Nanobody variants against 6-carboxy-5,6,7,8-tetrahydropterin synthase

The target is a 6-carboxy-5,6,7,8-tetrahydropterin synthase from Spirochaetota, and the binder is a 119-residue nanobody.

Target sequence: MHSLMVKKDFIASHYLIGGDWGNESRPHAHRYVLELVLGGRTLNRHNYLVDIVEVEEVLTSLALRFKDKLLNELPEFEGQNPSIELFSRILCSAISERIAEVRISSLSVTLWENDSAWARYDISRE

Starting nanobody: QVQLVESGGGLVQPGGSLRLSCAASGSISDARLVGWYRQAPGEQRESVASMTSRGNTGYADSVKGRFTISRDNAKNTVALQMNSLKPEDTAVYYCHALYERRGENVSYWGQGTQVTVSS

Predicted structure:
Amino acid sequence: MHSLMVKKDFIASHYLIGGDWGNESRPHAHRYVLELVLGGRTLNRHNYLVDIVEVEEVLTSLALRFKDKLLNELPEFEGQNPSIELFSRILCSAISERIAEVRISSLSVTLWENDSAWARYDISRE
Amino acid sequence: QVQLVESGGGLVQPGGSLRLSCAASGSISDARLVGWYRQAPGEQRESVASMTSRGNTGYADSVKGRFTISRDNAKNTVALQMNSLKPEDTAVYYCHALYERRGENVSYWGQGTQVTVSS
């Protein structure tokens, strides 16, 4: 099994709803770090799992979608708390829709909201 | 919950063409990924073609330029057009669909259809 990790960071804001969250109930910013791991069993004839430039373009596009936004206002989060659990799923799903490489049998997104907290969502294609 | 049924396999001479079709009992437009795998005797199953929900396609190096995956959402089918067939394309071909159900990814597979390329 081969693995490739590519990461991207961006700043976005959110607030939590439906409870007593203290300061989290007011808009506040996080520096999110998105770590994408792509897995596969074989390499191409040039010993690459995937074209990393293509992967970086996908991550850049998603970072621009969310950068400097209030996540609660985006349609992806309408009516829901923008937790890193939900956000990592949204990101992993969006990446999976853009990468058709047949050698990629798995995708994993780890999303950090600070230096100590992350959530992860995995997709197996097999 | 979703049934996939392949058709269109058979015996063909090298250089010939076949079109495989996969009928789905559930909505194929809701699938995150659809694709075709193949398995020759004594070998591992390999992905040969895929299509994402956005319409992005991928192909194994061994079939690029010869095989084309397509999807017909109205007929609820996925197809694989196979041109310039070679003996090494001989395998059982399986239709595959990946869905998201309640936050989990679920794969469905067809029973397979035999493709044999020989003179």

The site on the target takes in a helix bearing Arg89, Ser93, Glu97 and Arg98, the following loop with Ala100, Val102 and Arg103, and a strand running from Tyr121 to the terminal Arg125 and Glu126. Numbering is sequential along each chain, not by an antibody scheme. All structures and shifts in binding here come from computation, not experiment. Each variant is made from, and compared with, the best design so far, called the incumbent.

Variant 1. The binder takes tryptophan in place of Arg32 in CDR1, and in CDR2 glutamine in place of Arg54 and serine in place of Thr57. On the target, Arg32 hydrogen-bonds to Ser93, Arg54 rests against Glu97 and the like-charged Arg98, and Thr57 grazes Ala100. Predicted binding deteriorates. Trp32 gains contact with the target's helix and Ile123, but Gln54 leaves target Arg98, and binder Asn105 loses its bond to target Tyr121. These losses may outweigh the added packing.

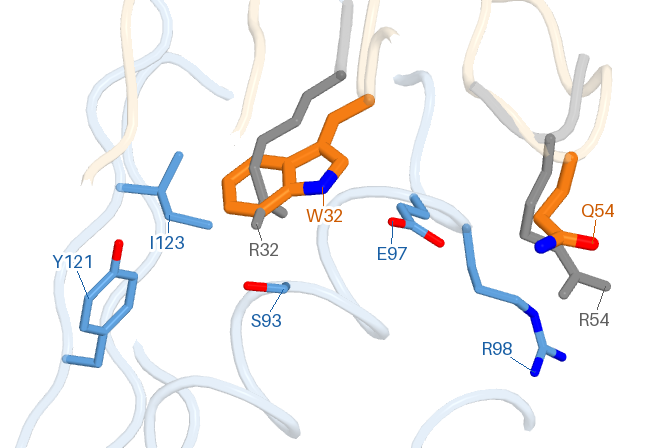
Tryptophan in place of Arg32 and glutamine in place of Arg54 near target Ser93, Glu97 and Arg98, with old side chains gray, new ones orange and target residues blue. Dashes in these pictures mark polar contacts in a single prediction; the text goes by what most predictions agree on, which may be fewer bonds.

Variant 2. Leucine goes in place of Arg32, serine in place of Thr52 and glutamine in place of Asn56. Arg32 bonds to target Ser93, Thr52 bonds to the target's Glu97 backbone and packs against Glu97 and Ala100, and Asn56 skims the same stretch. According to the prediction, this binder is worse at holding the target. Leu32 lies against target Glu97, and Gln56 bonds to the backbone of target Arg98 and Ile99. Ser52 keeps its bond but loses Ala100, so the missing methyl group may matter, though it is not tested alone.

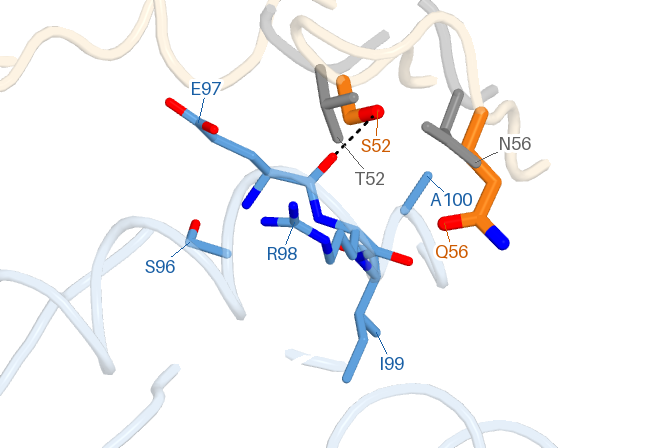
Serine in place of Thr52 and glutamine in place of Asn56, beside target Glu97 to Ala100.

Variant 3. The changes are glutamine in place of Arg54, tryptophan in place of Tyr59 and aspartate in place of His96 in CDR3. On the target, Arg54 meets Glu97 and Arg98, Tyr59 brushes Val102, and His96 bonds to the Arg125 backbone. Predicted affinity falls steeply. No reliable binding arrangement emerges, so contacts cannot identify the cause.

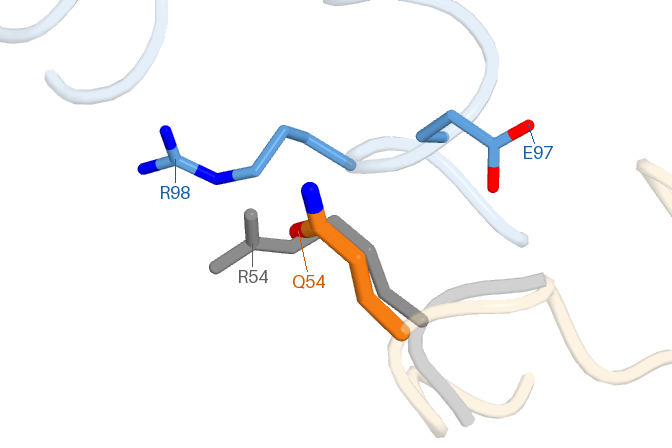
Glutamine in place of Arg54, with target Glu97 and Arg98.

Variant 4. Serine goes in place of Gly103, a CDR3 residue whose backbone bonds to target Tyr121. The modelled complex appears as stable as the incumbent, which stays. Ser103 only grazes target Arg89 and Tyr121, while binder Glu100 picks up a bond to Tyr121, perhaps offsetting the loss.

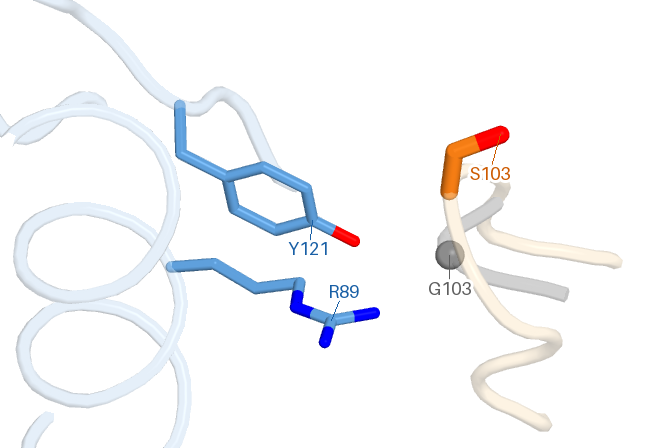
Serine in place of Gly103, with target Arg89 and Tyr121.

Variant 5. CDR2 takes tryptophan in place of Ser50, which bonds to the target's Ala100 backbone, and aspartate in place of Arg54, which lies against target Glu97 and Arg98. If these changes were made, binding would be expected to suffer badly. The model finds no convincing placement. Tryptophan may be too large for serine's close approach, and aspartate may repel Glu97.

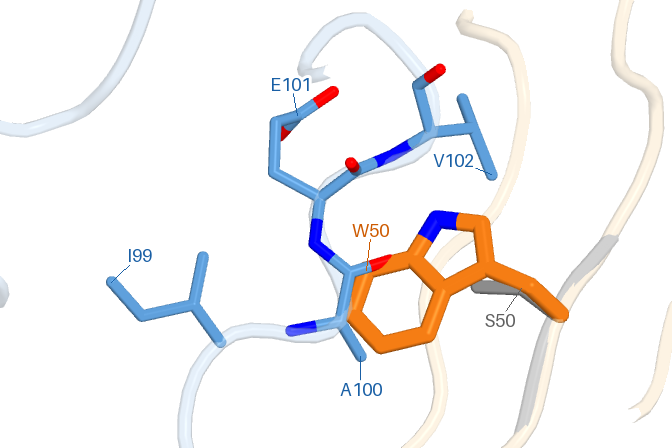
Tryptophan in place of Ser50, with the designs superimposed beside target Ile99 to Val102.

Variant 6. CDR3 takes histidine in place of Leu98, which packs against target Arg125, and asparagine in place of Ser107, which bonds to the target's Glu126 backbone. Predicted binding improves, and this becomes the incumbent. Asn107 bonds to the backbone of target Ser124 and Glu126 and packs along Arg125 and Glu126, while His98 makes only light contact. Binder Glu100 also gains a bond to target Ser93. The longer amide plausibly spans the target's tail better, though the two changes cannot be separated.

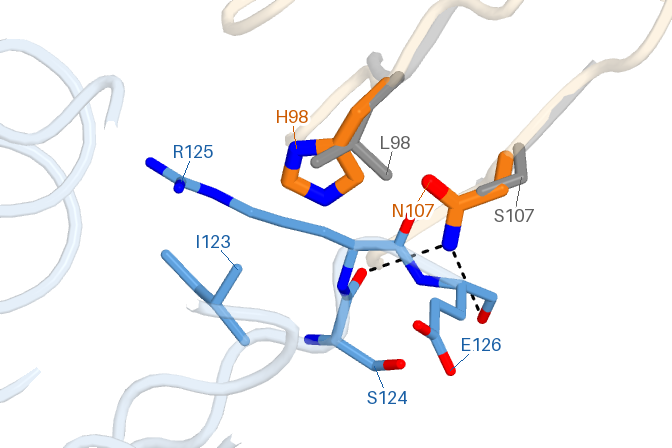
Asparagine in place of Ser107 and histidine in place of Leu98, along target Ile123 to Glu126.

Variant 7. Tyrosine goes in place of Gly58, a CDR2 residue just within reach of target Ala100 and Val102. The prediction makes the binder far worse at holding the target, with no dependable placement. There may be no room for a ring here, or CDR2 may need glycine's backbone freedom.

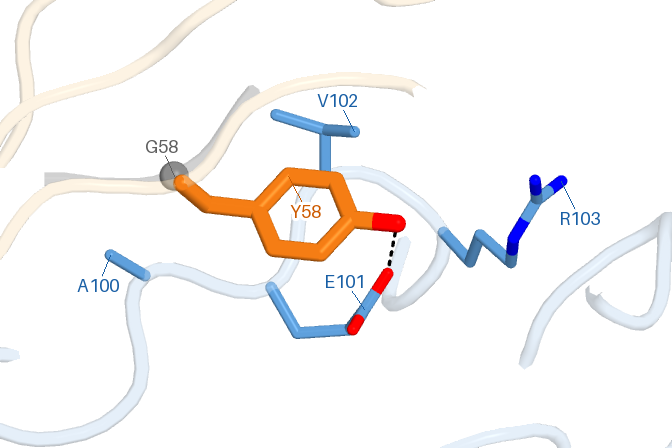
Tyrosine in place of Gly58, with target Ala100 to Arg103.

Variant 8. Glycine goes in place of Arg32, which in the incumbent packs against target Glu97 and forms a salt bridge with it. Predicted affinity rises, and the change is kept. Gly32 makes no lasting contact, while binder Asn56 gains a bond to the target's Arg98 backbone. Shedding a long side chain may let CDR2 settle more closely, and the salt bridge appears dispensable.

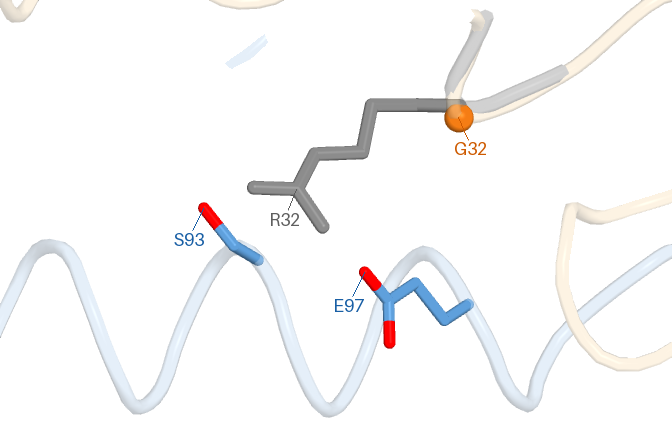
Glycine in place of Arg32, with target Ser93 and Glu97.

Variant 9. CDR2 takes aspartate in place of Ser50, bonded to the target's Ala100 backbone, and proline in place of Ser53, which skims target Glu97. The modelled complex appears less stable than the incumbent. The binder docks differently, with Asp50 meeting target Ser61 and Arg98, and Pro53 against target Glu57. A new salt bridge to Arg98 seemingly does not repay the loss of the earlier fit.

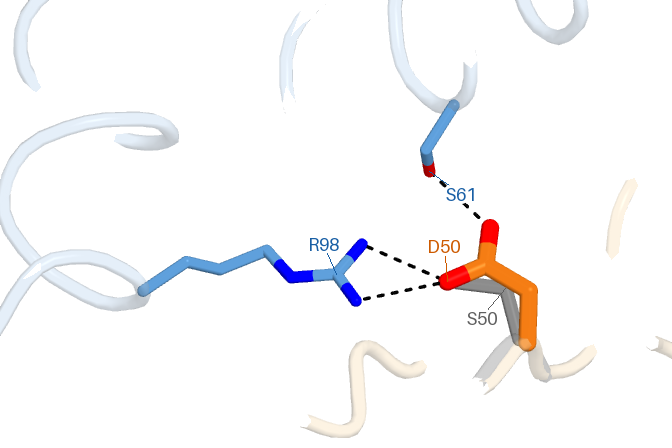
Aspartate in place of Ser50, with the designs superimposed beside target Ser61 and Arg98.

Variant 10. Threonine goes in place of Val34, leucine in place of His98 and histidine in place of Asn105. Val34, in CDR1, has no steady partner. His98 and Asn105 both now pack against target Ile123, and Asn105 bonds to the backbone of target Asp122 and Ser124. Binding would probably be improved, by the prediction, and all three changes carry forward. His105 bonds to target Ser93 and Tyr121 and packs against both and Ile123, while binder Glu100 regains a salt bridge to target Arg89. Thr34 and Leu98 add little contact. A polar ring bridging helix and strand is the likeliest explanation, though it is not isolated.

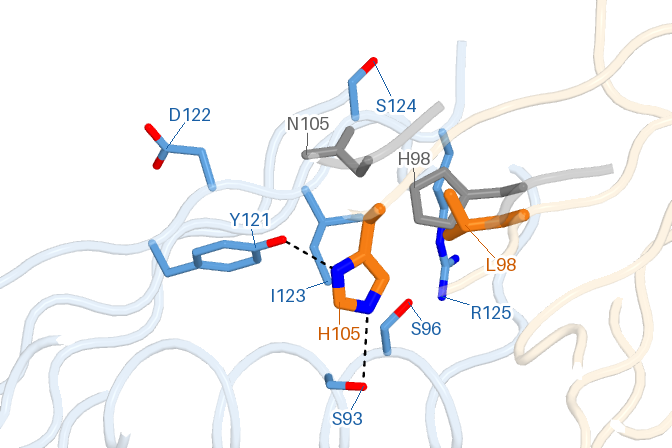
Histidine in place of Asn105 and leucine in place of His98, with target Ser93, Ser96 and Tyr121 to Arg125.

Variant 11. The binder takes arginine in place of Gly32, phenylalanine in place of Gly58 and histidine in place of Asn107. The glycines lightly touch target Glu97 and target Ala100 and Val102, respectively, and Asn107 holds the tail's backbone. Predicted binding deteriorates sharply, leaving no credible arrangement. The ring at position 58 could suffice, given variant 7, but the other changes may contribute.

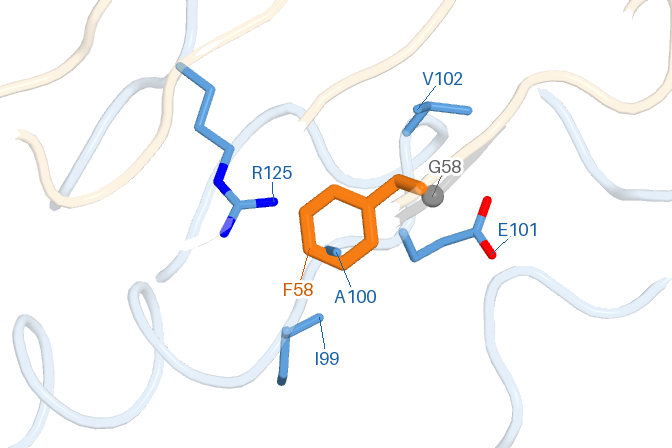
Phenylalanine in place of Gly58, with the designs superimposed beside target Ile99 to Val102 and Arg125.

Variant 12. Alanine goes in place of Thr52, glycine in place of Leu98 and lysine in place of Asn107. On the target, Thr52 holds Glu97 and Ala100, Leu98 skims Ser96 and the strand, and Asn107 bonds to Ser124 and Glu126. The binder is predicted to be much worse at holding the target. It shifts, Ala52 cannot supply threonine's hydrogen bond, Gly98 loses contact, and Lys107 bonds only to the target's Arg125 backbone. Binder His96 loses its bond there, suggesting that both ends of the interface are disturbed.

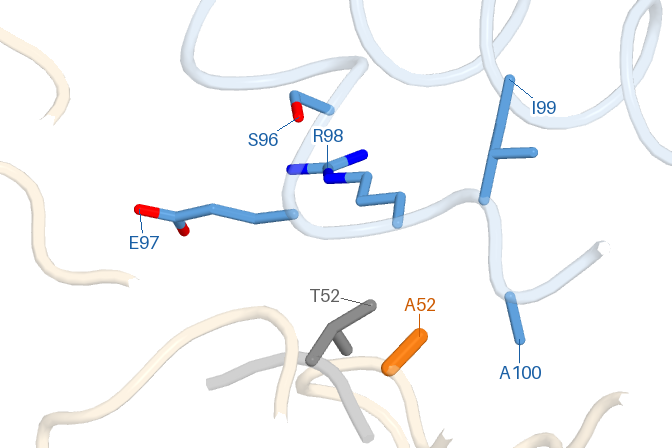
Alanine in place of Thr52, with target Ser96 to Ala100.

Variant 13. CDR3 takes glutamate in place of Leu98, near target Ser96 and Ile123 to Arg125, and leucine in place of Gly103, near target Arg89 and Tyr121. Predicted affinity falls a long way. Both new residues touch as lightly as the old, but binder His105 loses target Ser93 and a bond to Tyr121. A charge beside Ile123, or bulk at position 103, may reshape the loop.

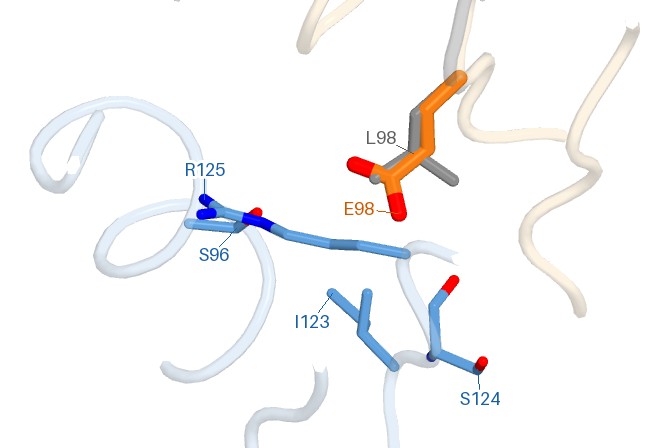
Glutamate in place of Leu98, with target Ser96 and Ile123 to Arg125.

Variant 14. Asparagine goes in place of Gly32, close to target Glu97, and leucine in place of Gly58, close to target Ala100 and Val102. The modelled complex appears far less stable than the incumbent. The binder sits differently, with Asn32 at target Glu57 and Leu58 at target Arg98. This suggests that bulk at position 58 is unwelcome even without a ring, though Asn32 may share the blame.

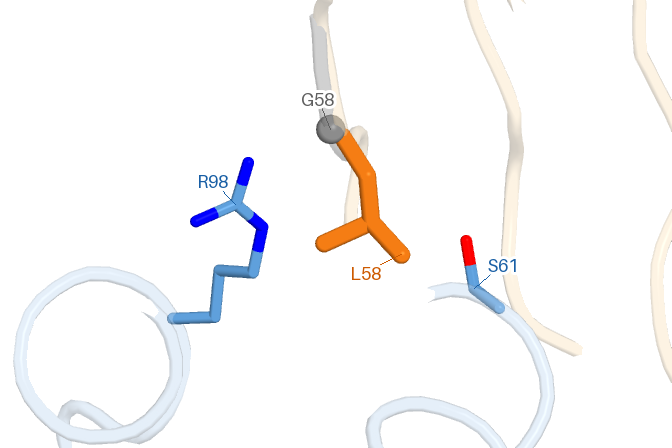
Leucine in place of Gly58, with the designs superimposed beside target Ser61 and Arg98.

Variant 15. Isoleucine goes in place of Tyr59, which brushes target Val102. Binding is expected to be essentially untouched, and the incumbent stays. Ile59 makes the same glancing contact, so the aromatic ring probably contributes little.

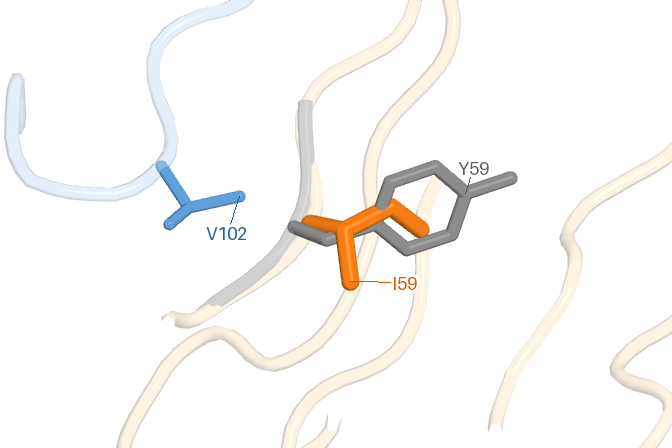
Isoleucine in place of Tyr59, with target Val102.

Variant 16. Leucine goes in place of Asn56, which packs against target Arg98, and isoleucine in place of Leu98, which skims the target's strand. Predicted binding remains comparable, and neither change is kept. Leu56 preserves its contact, Ile98 packs against target Arg125, and binder Ser53 bonds to target Glu97. Binder Glu100 and Asn107 lose their bonds to target Ser93 and Glu126, respectively, so gains and losses may cancel.

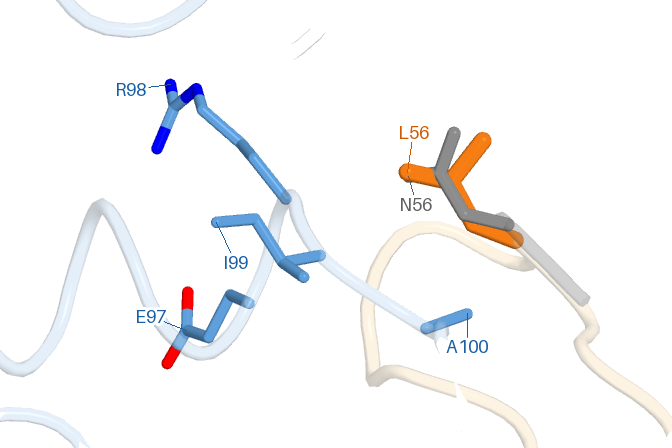
Leucine in place of Asn56, with target Glu97 to Ala100.

The best design overall is variant 10, with a confidently modelled interface and predicted binding far better than at the start. It carries glycine in place of Arg32, threonine in place of Val34, histidine in place of Asn105 and asparagine in place of Ser107, with Leu98 restored.

Final nanobody: QVQLVESGGGLVQPGGSLRLSCAASGSISDAGLTGWYRQAPGEQRESVASMTSRGNTGYADSVKGRFTISRDNAKNTVALQMNSLKPEDTAVYYCHALYERRGEHVNYWGQGTQVTVSS

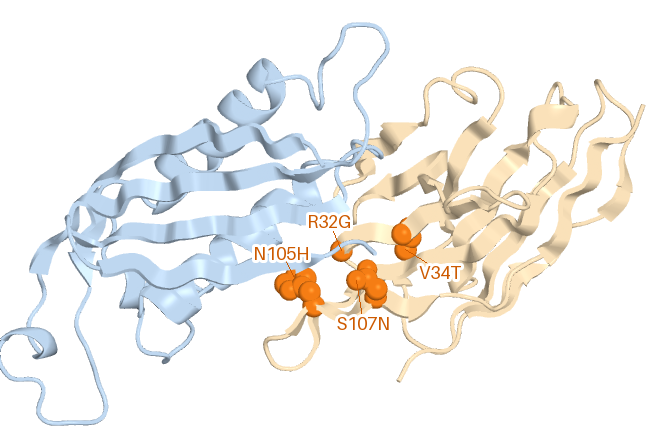
The final complex, with the target pale blue, the binder pale orange and side chains that differ from the start as orange spheres.

For this target, the predictions favor compact polar side chains that bond to exposed backbone. Binder Ser50 and Thr52 serve the target's Ala100 and Glu97, while binder Tyr37, His96 and Asn107 hold the tail from Ser124 to Glu126. A polar ring at binder position 105 suits target Ser93, Tyr121 and Ile123. Binder Asp61 and Glu100, neither of them varied, pair with target Arg103 and Arg89.

The predictions also favor glycine at binder positions 32 and 58, and tolerate isoleucine at 59, serine at 103, and leucine at 56 together with isoleucine at 98. The clearest thing to avoid is bulk at 58. Replacing binder Ser50, Thr52 or Arg54, or putting glycine or glutamate at 98, also looks unfavorable, though these changes appear only in combinations.